# Shaping an antibody against a Hyphomicrobiales protein

A glutamate flanked by two more acidic residues marks this site on a putative DNA-binding protein from Hyphomicrobiales. The binder is an antibody Fv.

Target: MTNKLAFKNLVLHTEKASDLLTAMANEKRLQILCALSDEELSVSRLADKVELSQSALSQHLAKLRALKLVSTRRDAQMIYYSVDSPMIEPVLDALNLVFTQHEAPGVVYKNK

Starting Fv: VH: QITLKESGPTLVKPTQTLTLTCTFSGFPSSIPAISASWIRQPPGKALEWLASIYKDDNKRYNPSLKSRLTVTKDTSKNQVVLTMTNMDPVDTATYYCARLYFHRLEYWGQGTLVTVSS VL: DIQMTQSPSSLSTSVGDRVTITCRASQDVNYRLAWYQQKPGKAPKLLIYDAFTLQSGVASRFSGSGSGTDFTFTISSLQPEDVATYFCQQGRRNIFTFGQGTKLEIK

Backbone model:
Amino acid sequence: MTNKLAFKNLVLHTEKASDLLTAMANEKRLQILCALSDEELSVSRLADKVELSQSALSQHLAKLRALKLVSTRRDAQMIYYSVDSPMIEPVLDALNLVFTQHEAPGVVYKNK
Amino acid sequence: QITLKESGPTLVKPTQTLTLTCTFSGFPSSIPAISASWIRQPPGKALEWLASIYKDDNKRYNPSLKSRLTVTKDTSKNQVVLTMTNMDPVDTATYYCARLYFHRLEYWGQGTLVTVSS
Amino acid sequence: DIQMTQSPSSLSTSVGDRVTITCRASQDVNYRLAWYQQKPGKAPKLLIYDAFTLQSGVASRFSGSGSGTDFTFTISSLQPEDVATYFCQQGRRNIFTFGQGTKLEIK
Repeated sequence: MTNKLAFKNLVLHTEKASDLLTAMANEKRLQILCALSDEELSVSRLADKVELSQSALSQHLAKLRALKLVSTRRDAQMIYYSVDSPMIEPVLDALNLVFTQHEAPGVVYKNK
Repeated sequence: QITLKESGPTLVKPTQTLTLTCTFSGFPSSIPAISASWIRQPPGKALEWLASIYKDDNKRYNPSLKSRLTVTKDTSKNQVVLTMTNMDPVDTATYYCARLYFHRLEYWGQGTLVTVSS
Repeated sequence: DIQMTQSPSSLSTSVGDRVTITCRASQDVNYRLAWYQQKPGKAPKLLIYDAFTLQSGVASRFSGSGSGTDFTFTISSLQPEDVATYFCQQGRRNIFTFGQGTKLEIK
């Protein structure tokens, strides 16, 4: 079956790839993942950065947690979120490359 | 080509304040879009992380040194600045700046040796 | 407060040999581990990040594996230019700690 298809590794993992893309297919969830790319953030700081109420943020974080794309850490009364899957960075980089090349020809190449 | 260069004094007397500057060049965006870290390495010893400054100007410091450290950005000069107070001979080390990306230090400056002695 | 312990502290082996260096974290760092090469008088160079991902432009003889607390760095066939000190680094929770290093020499 897969010998005749391009992207042989992807074809072997299409269900997982579909789940990943479904979890990421939302403007606010993409913003959440971008905000968490460099650093962990408290719930309140994350809510501010992506301009959501805490209840709306909680719904999005639950979807990301369900696929183990983000994780939590408690420090006293504070809850911090971070990206917790090595699959996230490559997808964000690919999307960033697409929109850099698409929107701004001649932009200096970023690492990856 | 992305490059980082540390500059500042190479000799500091005990109790003085050290100020080091990291200049970024060859990056596709201004300094506000770049996260950076400062790391030091005493001669013959392990690397020790000092501080990080993120795209959104959030800062993190090594807890054991936090009271002595300040990291800032100077966007007009494409620079990140580290200040370390109350220098002591045990702070003698090579000081590096590095581009922070996700959870790794991708590009490093060549480093600058700072000697603390009377 | 995550401590990183490397072993061995030094290693002397022959060109073409397989080299293995290990790194143990005192706490779970998930996949957030990087490996660096440092030659005398030079800054560290990133080789591997996220435990197993090869940095762009790095030779394929370098690899990494592991998760959680136990990590392994491998050079599949040692080359003369690989003489260096190798460091692991954990990056979980925006606080970085480094292993003490492994000095690699050719006998």

All structures here are modeled, and every binding verdict is a prediction drawn from them, not a measurement. Each step alters the template, the best design so far. H: and L: mark the antibody's heavy and light chains, target residues have no prefix, and numbering is sequential along each chain.

## Step 1

What does H:E106L do in CDR-H3, where H:Glu106 has no lasting target contact?

It gives a predicted loss, and the template stays. No reliable pose emerges, and the contacts do not explain the result.

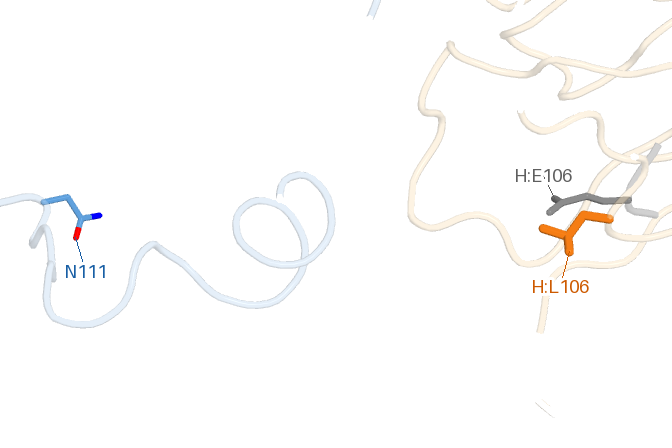
H:E106L near Asn111, with the old side chain gray, the new one orange and the target blue. Here and below, any dashes link polar atoms that lie close in one sampled model; a bond that most other predictions lack is treated as absent in the text.

## Step 2

H-bonded to the Val83 backbone, L:Arg32 sits in CDR-L1, while framework L:Tyr49 grazes Glu89. What follows from L:R32I with L:Y49N?

Predicted affinity falls, so both are dropped. Isoleucine's side chain cannot donate that bond and removes positive charge near an acidic surface, though either swap could be responsible.

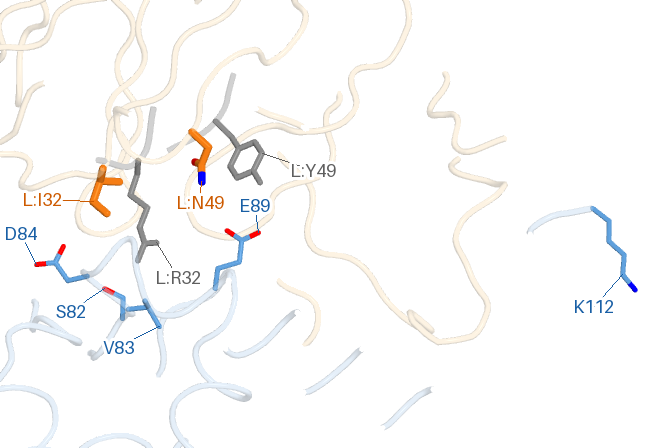
L:R32I and L:Y49N with Val83, Asp84 and Glu89.

## Step 3

In CDR-H2, H:Asn58 hydrogen-bonds to Glu39 and rests against Arg45. How does H:N58S compare?

It is inferior by the score and is set aside. Its pose is uncertain, but serine may be too short to reach both partners.

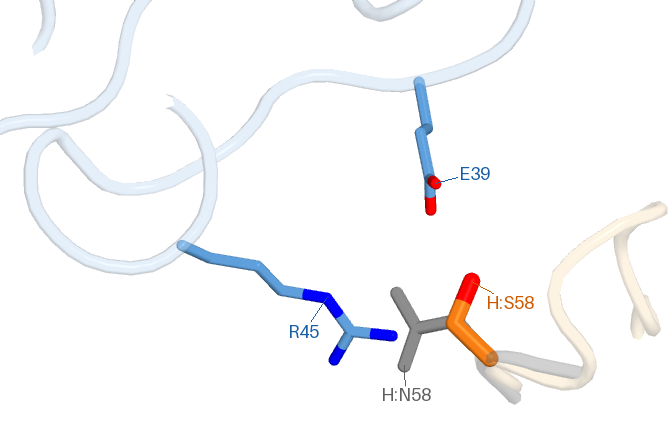
H:N58S overlaid on the template's pose, beside Glu39 and Arg45.

## Step 4

L:Asn30 in CDR-L1 hydrogen-bonds to Asp84, and L:Asn94 in CDR-L3 touches Glu39 and bonds to the Glu40 backbone. What about L:N30Y plus L:N94K?

The pair is predicted to destabilize the complex and is discarded. Either larger side chain might crowd a close polar contact.

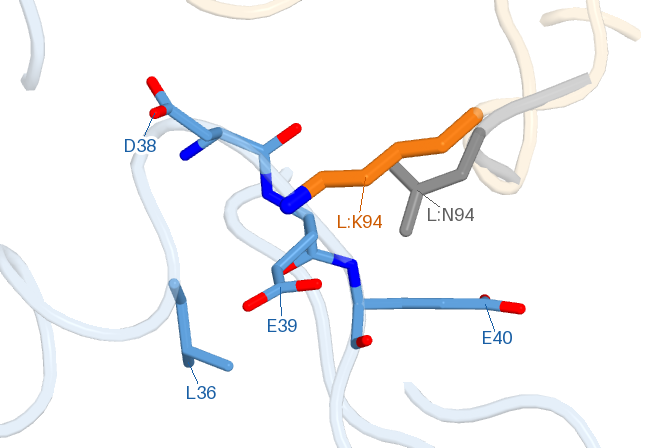
L:N94K overlaid on the template's pose, near Asp38, Glu39 and Glu40.

## Step 5

How does L:N94S fare alone, replacing that same contact with Glu39 and Glu40?

Predicted affinity rises, and this becomes the template. L:Ser94 only brushes Glu40, so added contact is not the explanation. A smaller polar residue may let the loop settle more comfortably.

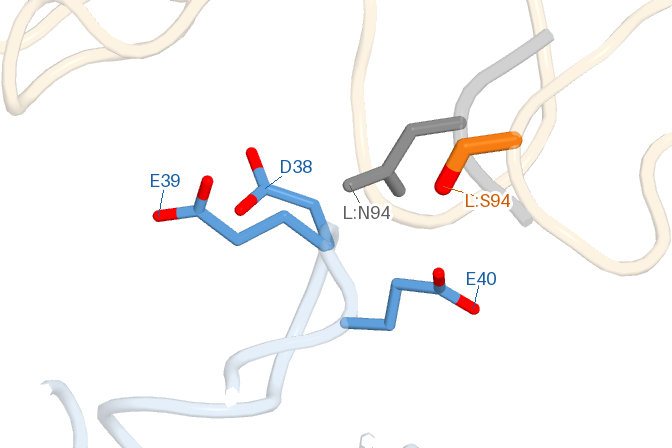
L:N94S beside Asp38, Glu39 and Glu40.

## Step 6

L:Asp50 in CDR-L2 lies near the similarly negative Glu89. What happens with L:D50E?

A large predicted loss leaves the template unchanged. The longer side chain may push the charges closer, although no dependable pose confirms this.

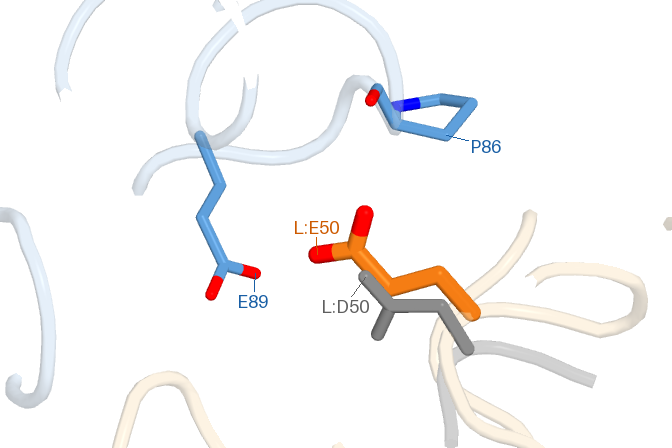
L:D50E near Pro86 and Glu89.

## Step 7

What if L:D50H replaces that acid near Glu89, while H:Y101N replaces a CDR-H3 tyrosine hydrogen-bonded to Asp93?

Predicted affinity falls sharply, and neither is kept. Any relief from repulsion seems outweighed, perhaps because asparagine cannot reach Asp93 or histidine fits poorly.

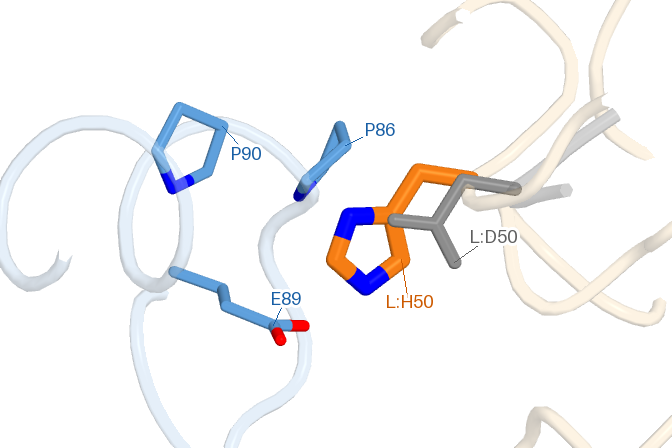
L:D50H with Pro86, Glu89 and Pro90.

## Step 8

H:Asn58 now leans on Arg45 and hydrogen-bonds to it. What does H:N58R bring?

The variant is far inferior by the score, so asparagine stays. Arginine plausibly disrupts a compact polar fit and adds repulsion from Arg45.

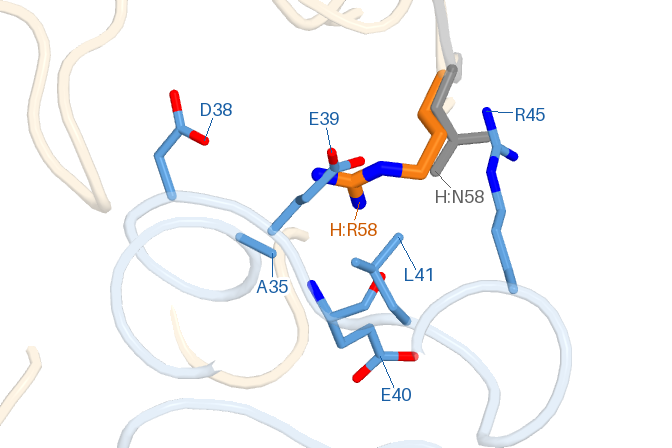
H:N58R overlaid on the template's pose, near Glu39, Glu40 and Arg45.

## Step 9

In CDR-H3, H:Tyr101 bonds to Asp93 and H:Phe102 lies against Ser37 and Glu89. How do H:Y101K and H:F102N perform together?

They are predicted to destabilize the complex greatly and are dropped. Losing both rings may cost more packing than the added positive charge repays.

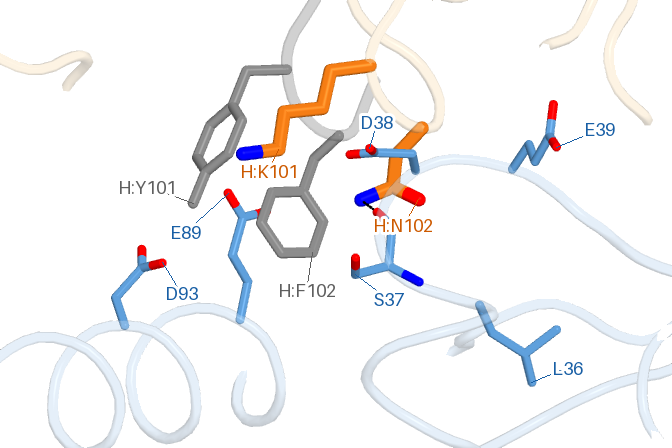
H:Y101K and H:F102N with Ser37, Glu89 and Asp93.

## Step 10

What does H:N58Y do where H:Asn58 meets Arg45?

Predicted affinity falls, and the template holds. The model cannot place this variant confidently, but a bulky ring probably cannot reproduce the amide's bonding geometry.

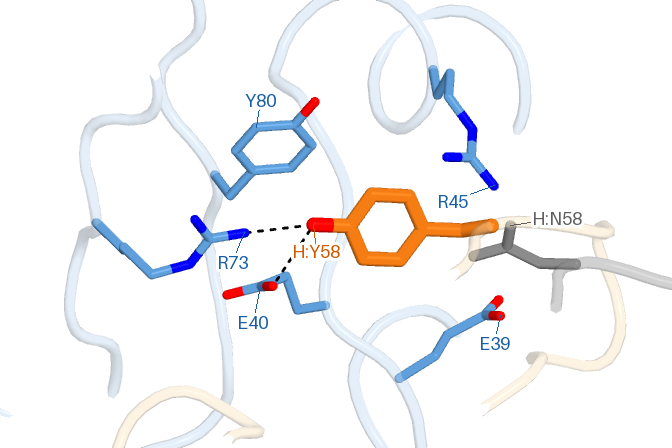
H:N58Y near Glu39, Arg45 and Tyr80.

## Step 11

L:Ile95 in CDR-L3 makes no consistent target contact. Does L:I95E matter?

It yields a predicted gain and joins the template. L:Glu95 also lacks a steady partner, but the heavy chain's contacts shift. H:Arg60 bonds to the Glu40 backbone, the H:Phe102 backbone bonds to Asp38, and H:His103 meets Glu39, while H:Asn58 loses its bond to Arg45. The benefit therefore appears indirect.

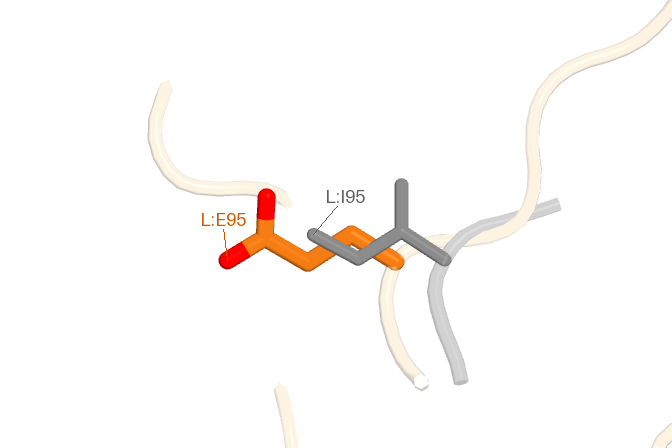
L:I95E, with no target residue close enough to draw.

## Step 12

H:Arg104 in CDR-H3 forms a salt bridge with Glu89. What comes of H:R104N?

The predicted loss is large, and arginine remains. A short, neutral amide likely supplies neither the reach nor the charge that suits Glu89.

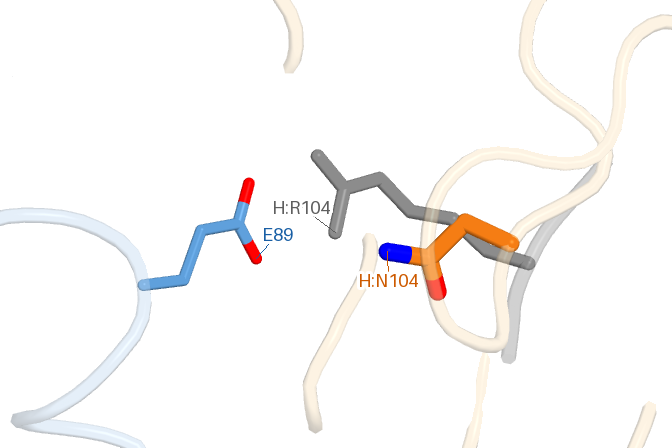
H:R104N overlaid on the template's pose, beside Glu89.

## Step 13

With H:Asn58 now hydrogen-bonded to Glu39, how does H:N58Y fare on this template?

It is far inferior by the score and is again discarded. Smaller and larger replacements alike suggest that asparagine's size and bonding pattern suit this spot.

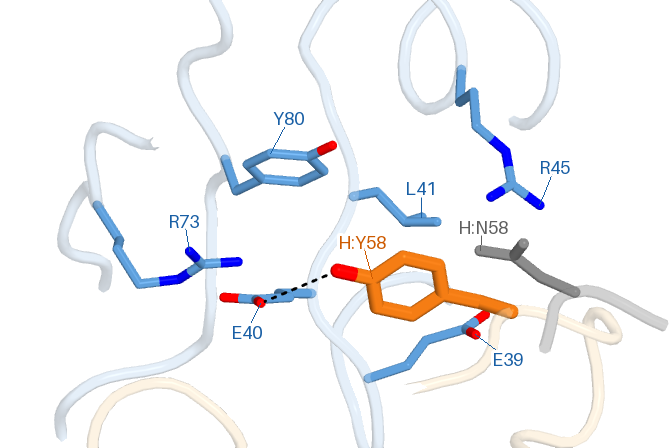
H:N58Y among Glu39, Leu41 and Arg45.

## Step 14

H:Tyr54 in CDR-H2 presses against Asp38 and Glu39, and H:His103 in CDR-H3 also touches Glu39. What follows from H:Y54F with H:H103E?

Predicted affinity falls steeply, leaving the template as it is. A new acid beside Glu39 is a plausible cause, but its effect cannot be separated from losing the tyrosine hydroxyl.

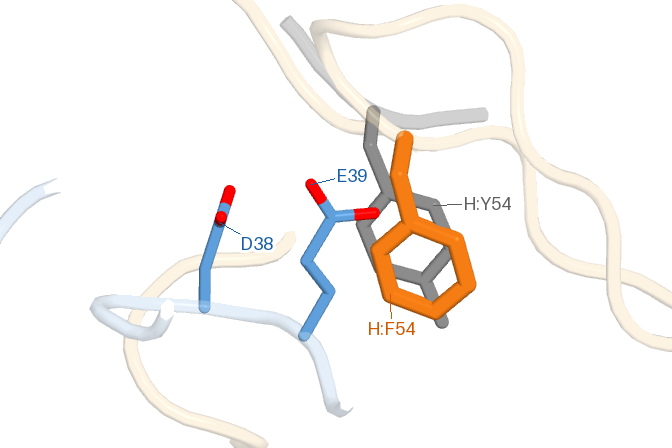
H:Y54F beside Asp38 and Glu39.

## Step 15

H:Arg60 in CDR-H2 bonds to the Glu40 backbone, while H:Phe102 contacts Ser37 and Glu89 and bonds to Asp38 through its own backbone. What do H:R60N and H:F102R do?

Together they are predicted to stabilize the complex, and both enter the template. H:Arg102 lies along Glu89 and forms a salt bridge with Asp93, while L:Arg32 gains one with Glu89. H:Asn60 has no steady partner, H:Ser35 and H:Tyr54 release Asp38, and H:Tyr101 leaves Glu89. Arginine's long stem and charged tip may combine packing with charge pairing, though neither swap is tested alone.

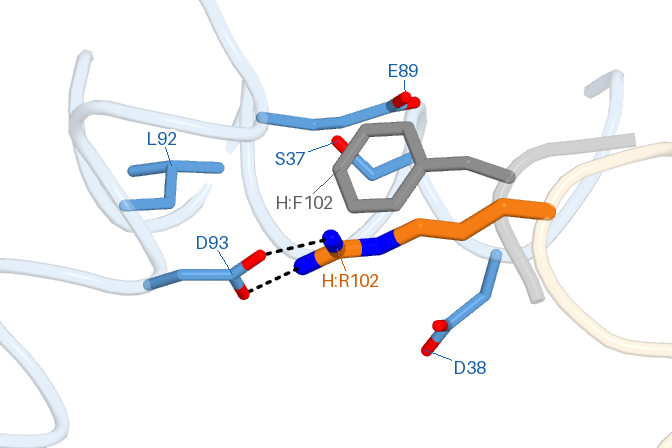
H:F102R with Ser37, Asp38, Glu89 and Asp93.

## Step 16

H:Tyr54 still rests on Glu39. How does H:Y54N compare?

It brings a predicted loss, so tyrosine stays. H:Asn54 hydrogen-bonds to Glu39 and L:Phe52 meets Pro86. However, Arg45 loses its salt bridge with H:Asp56 and its packing with H:Asn58, and the L:Ser94 backbone releases Glu40. Tyrosine may help position the surrounding loop.

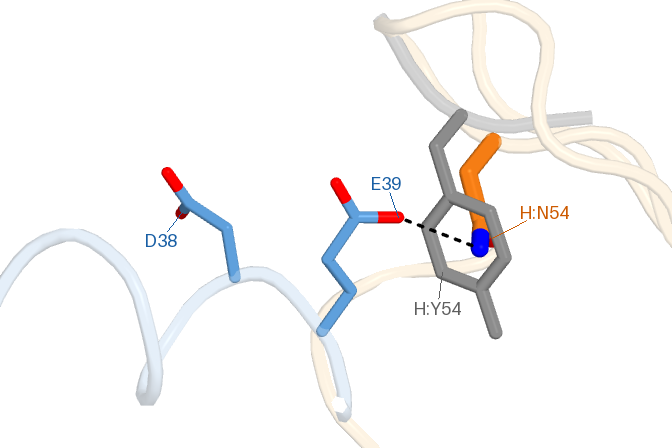
H:Y54N beside Asp38 and Glu39.

## What does this target want from a binder?

The best design, from step 15, carries L:N94S, L:I95E, H:R60N and H:F102R. It is far superior to the start by the score, and its interface is modeled with confidence.

Final Fv: VH: QITLKESGPTLVKPTQTLTLTCTFSGFPSSIPAISASWIRQPPGKALEWLASIYKDDNKNYNPSLKSRLTVTKDTSKNQVVLTMTNMDPVDTATYYCARLYRHRLEYWGQGTLVTVSS VL: DIQMTQSPSSLSTSVGDRVTITCRASQDVNYRLAWYQQKPGKAPKLLIYDAFTLQSGVASRFSGSGSGTDFTFTISSLQPEDVATYFCQQGRRSEFTFGQGTKLEIK

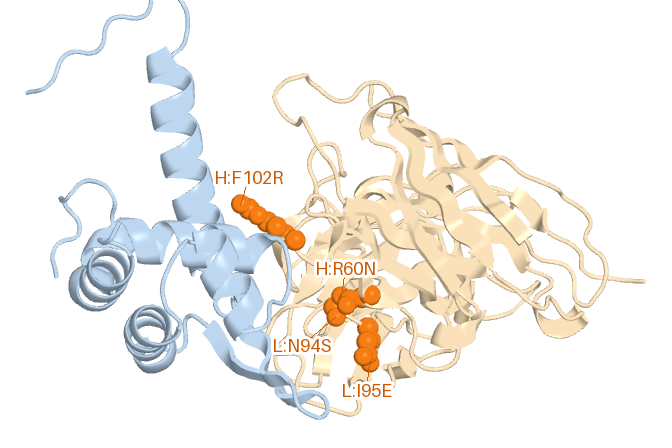
The final complex, with the target pale blue, the binder pale orange and side chains differing from the start as orange spheres.

The predictions favor long, positive side chains facing several target acids: H:Arg102 at Asp93, L:Arg32 at Glu89, L:Arg92 at Asp84 and H:Lys55 at Asp38. Charge matching is local, however, since Arg45 and Lys49 pair with acidic H:Asp56.

Around Glu39 and Glu40, they favor tyrosine at H:54, a compact amide at H:58 and a small hydroxyl-bearing residue at L:94. Polar L:Asn30 and aromatic L:Tyr31 hold the loop from Asp84 to Pro86.

They disfavor resizing H:Asn58, lengthening L:Asp50, or replacing H:Tyr54 or H:Arg104 with asparagine, although H:Arg104 has no steady contact in the final model. As L:Glu95 suggests, positions without a direct partner can still shape the fit.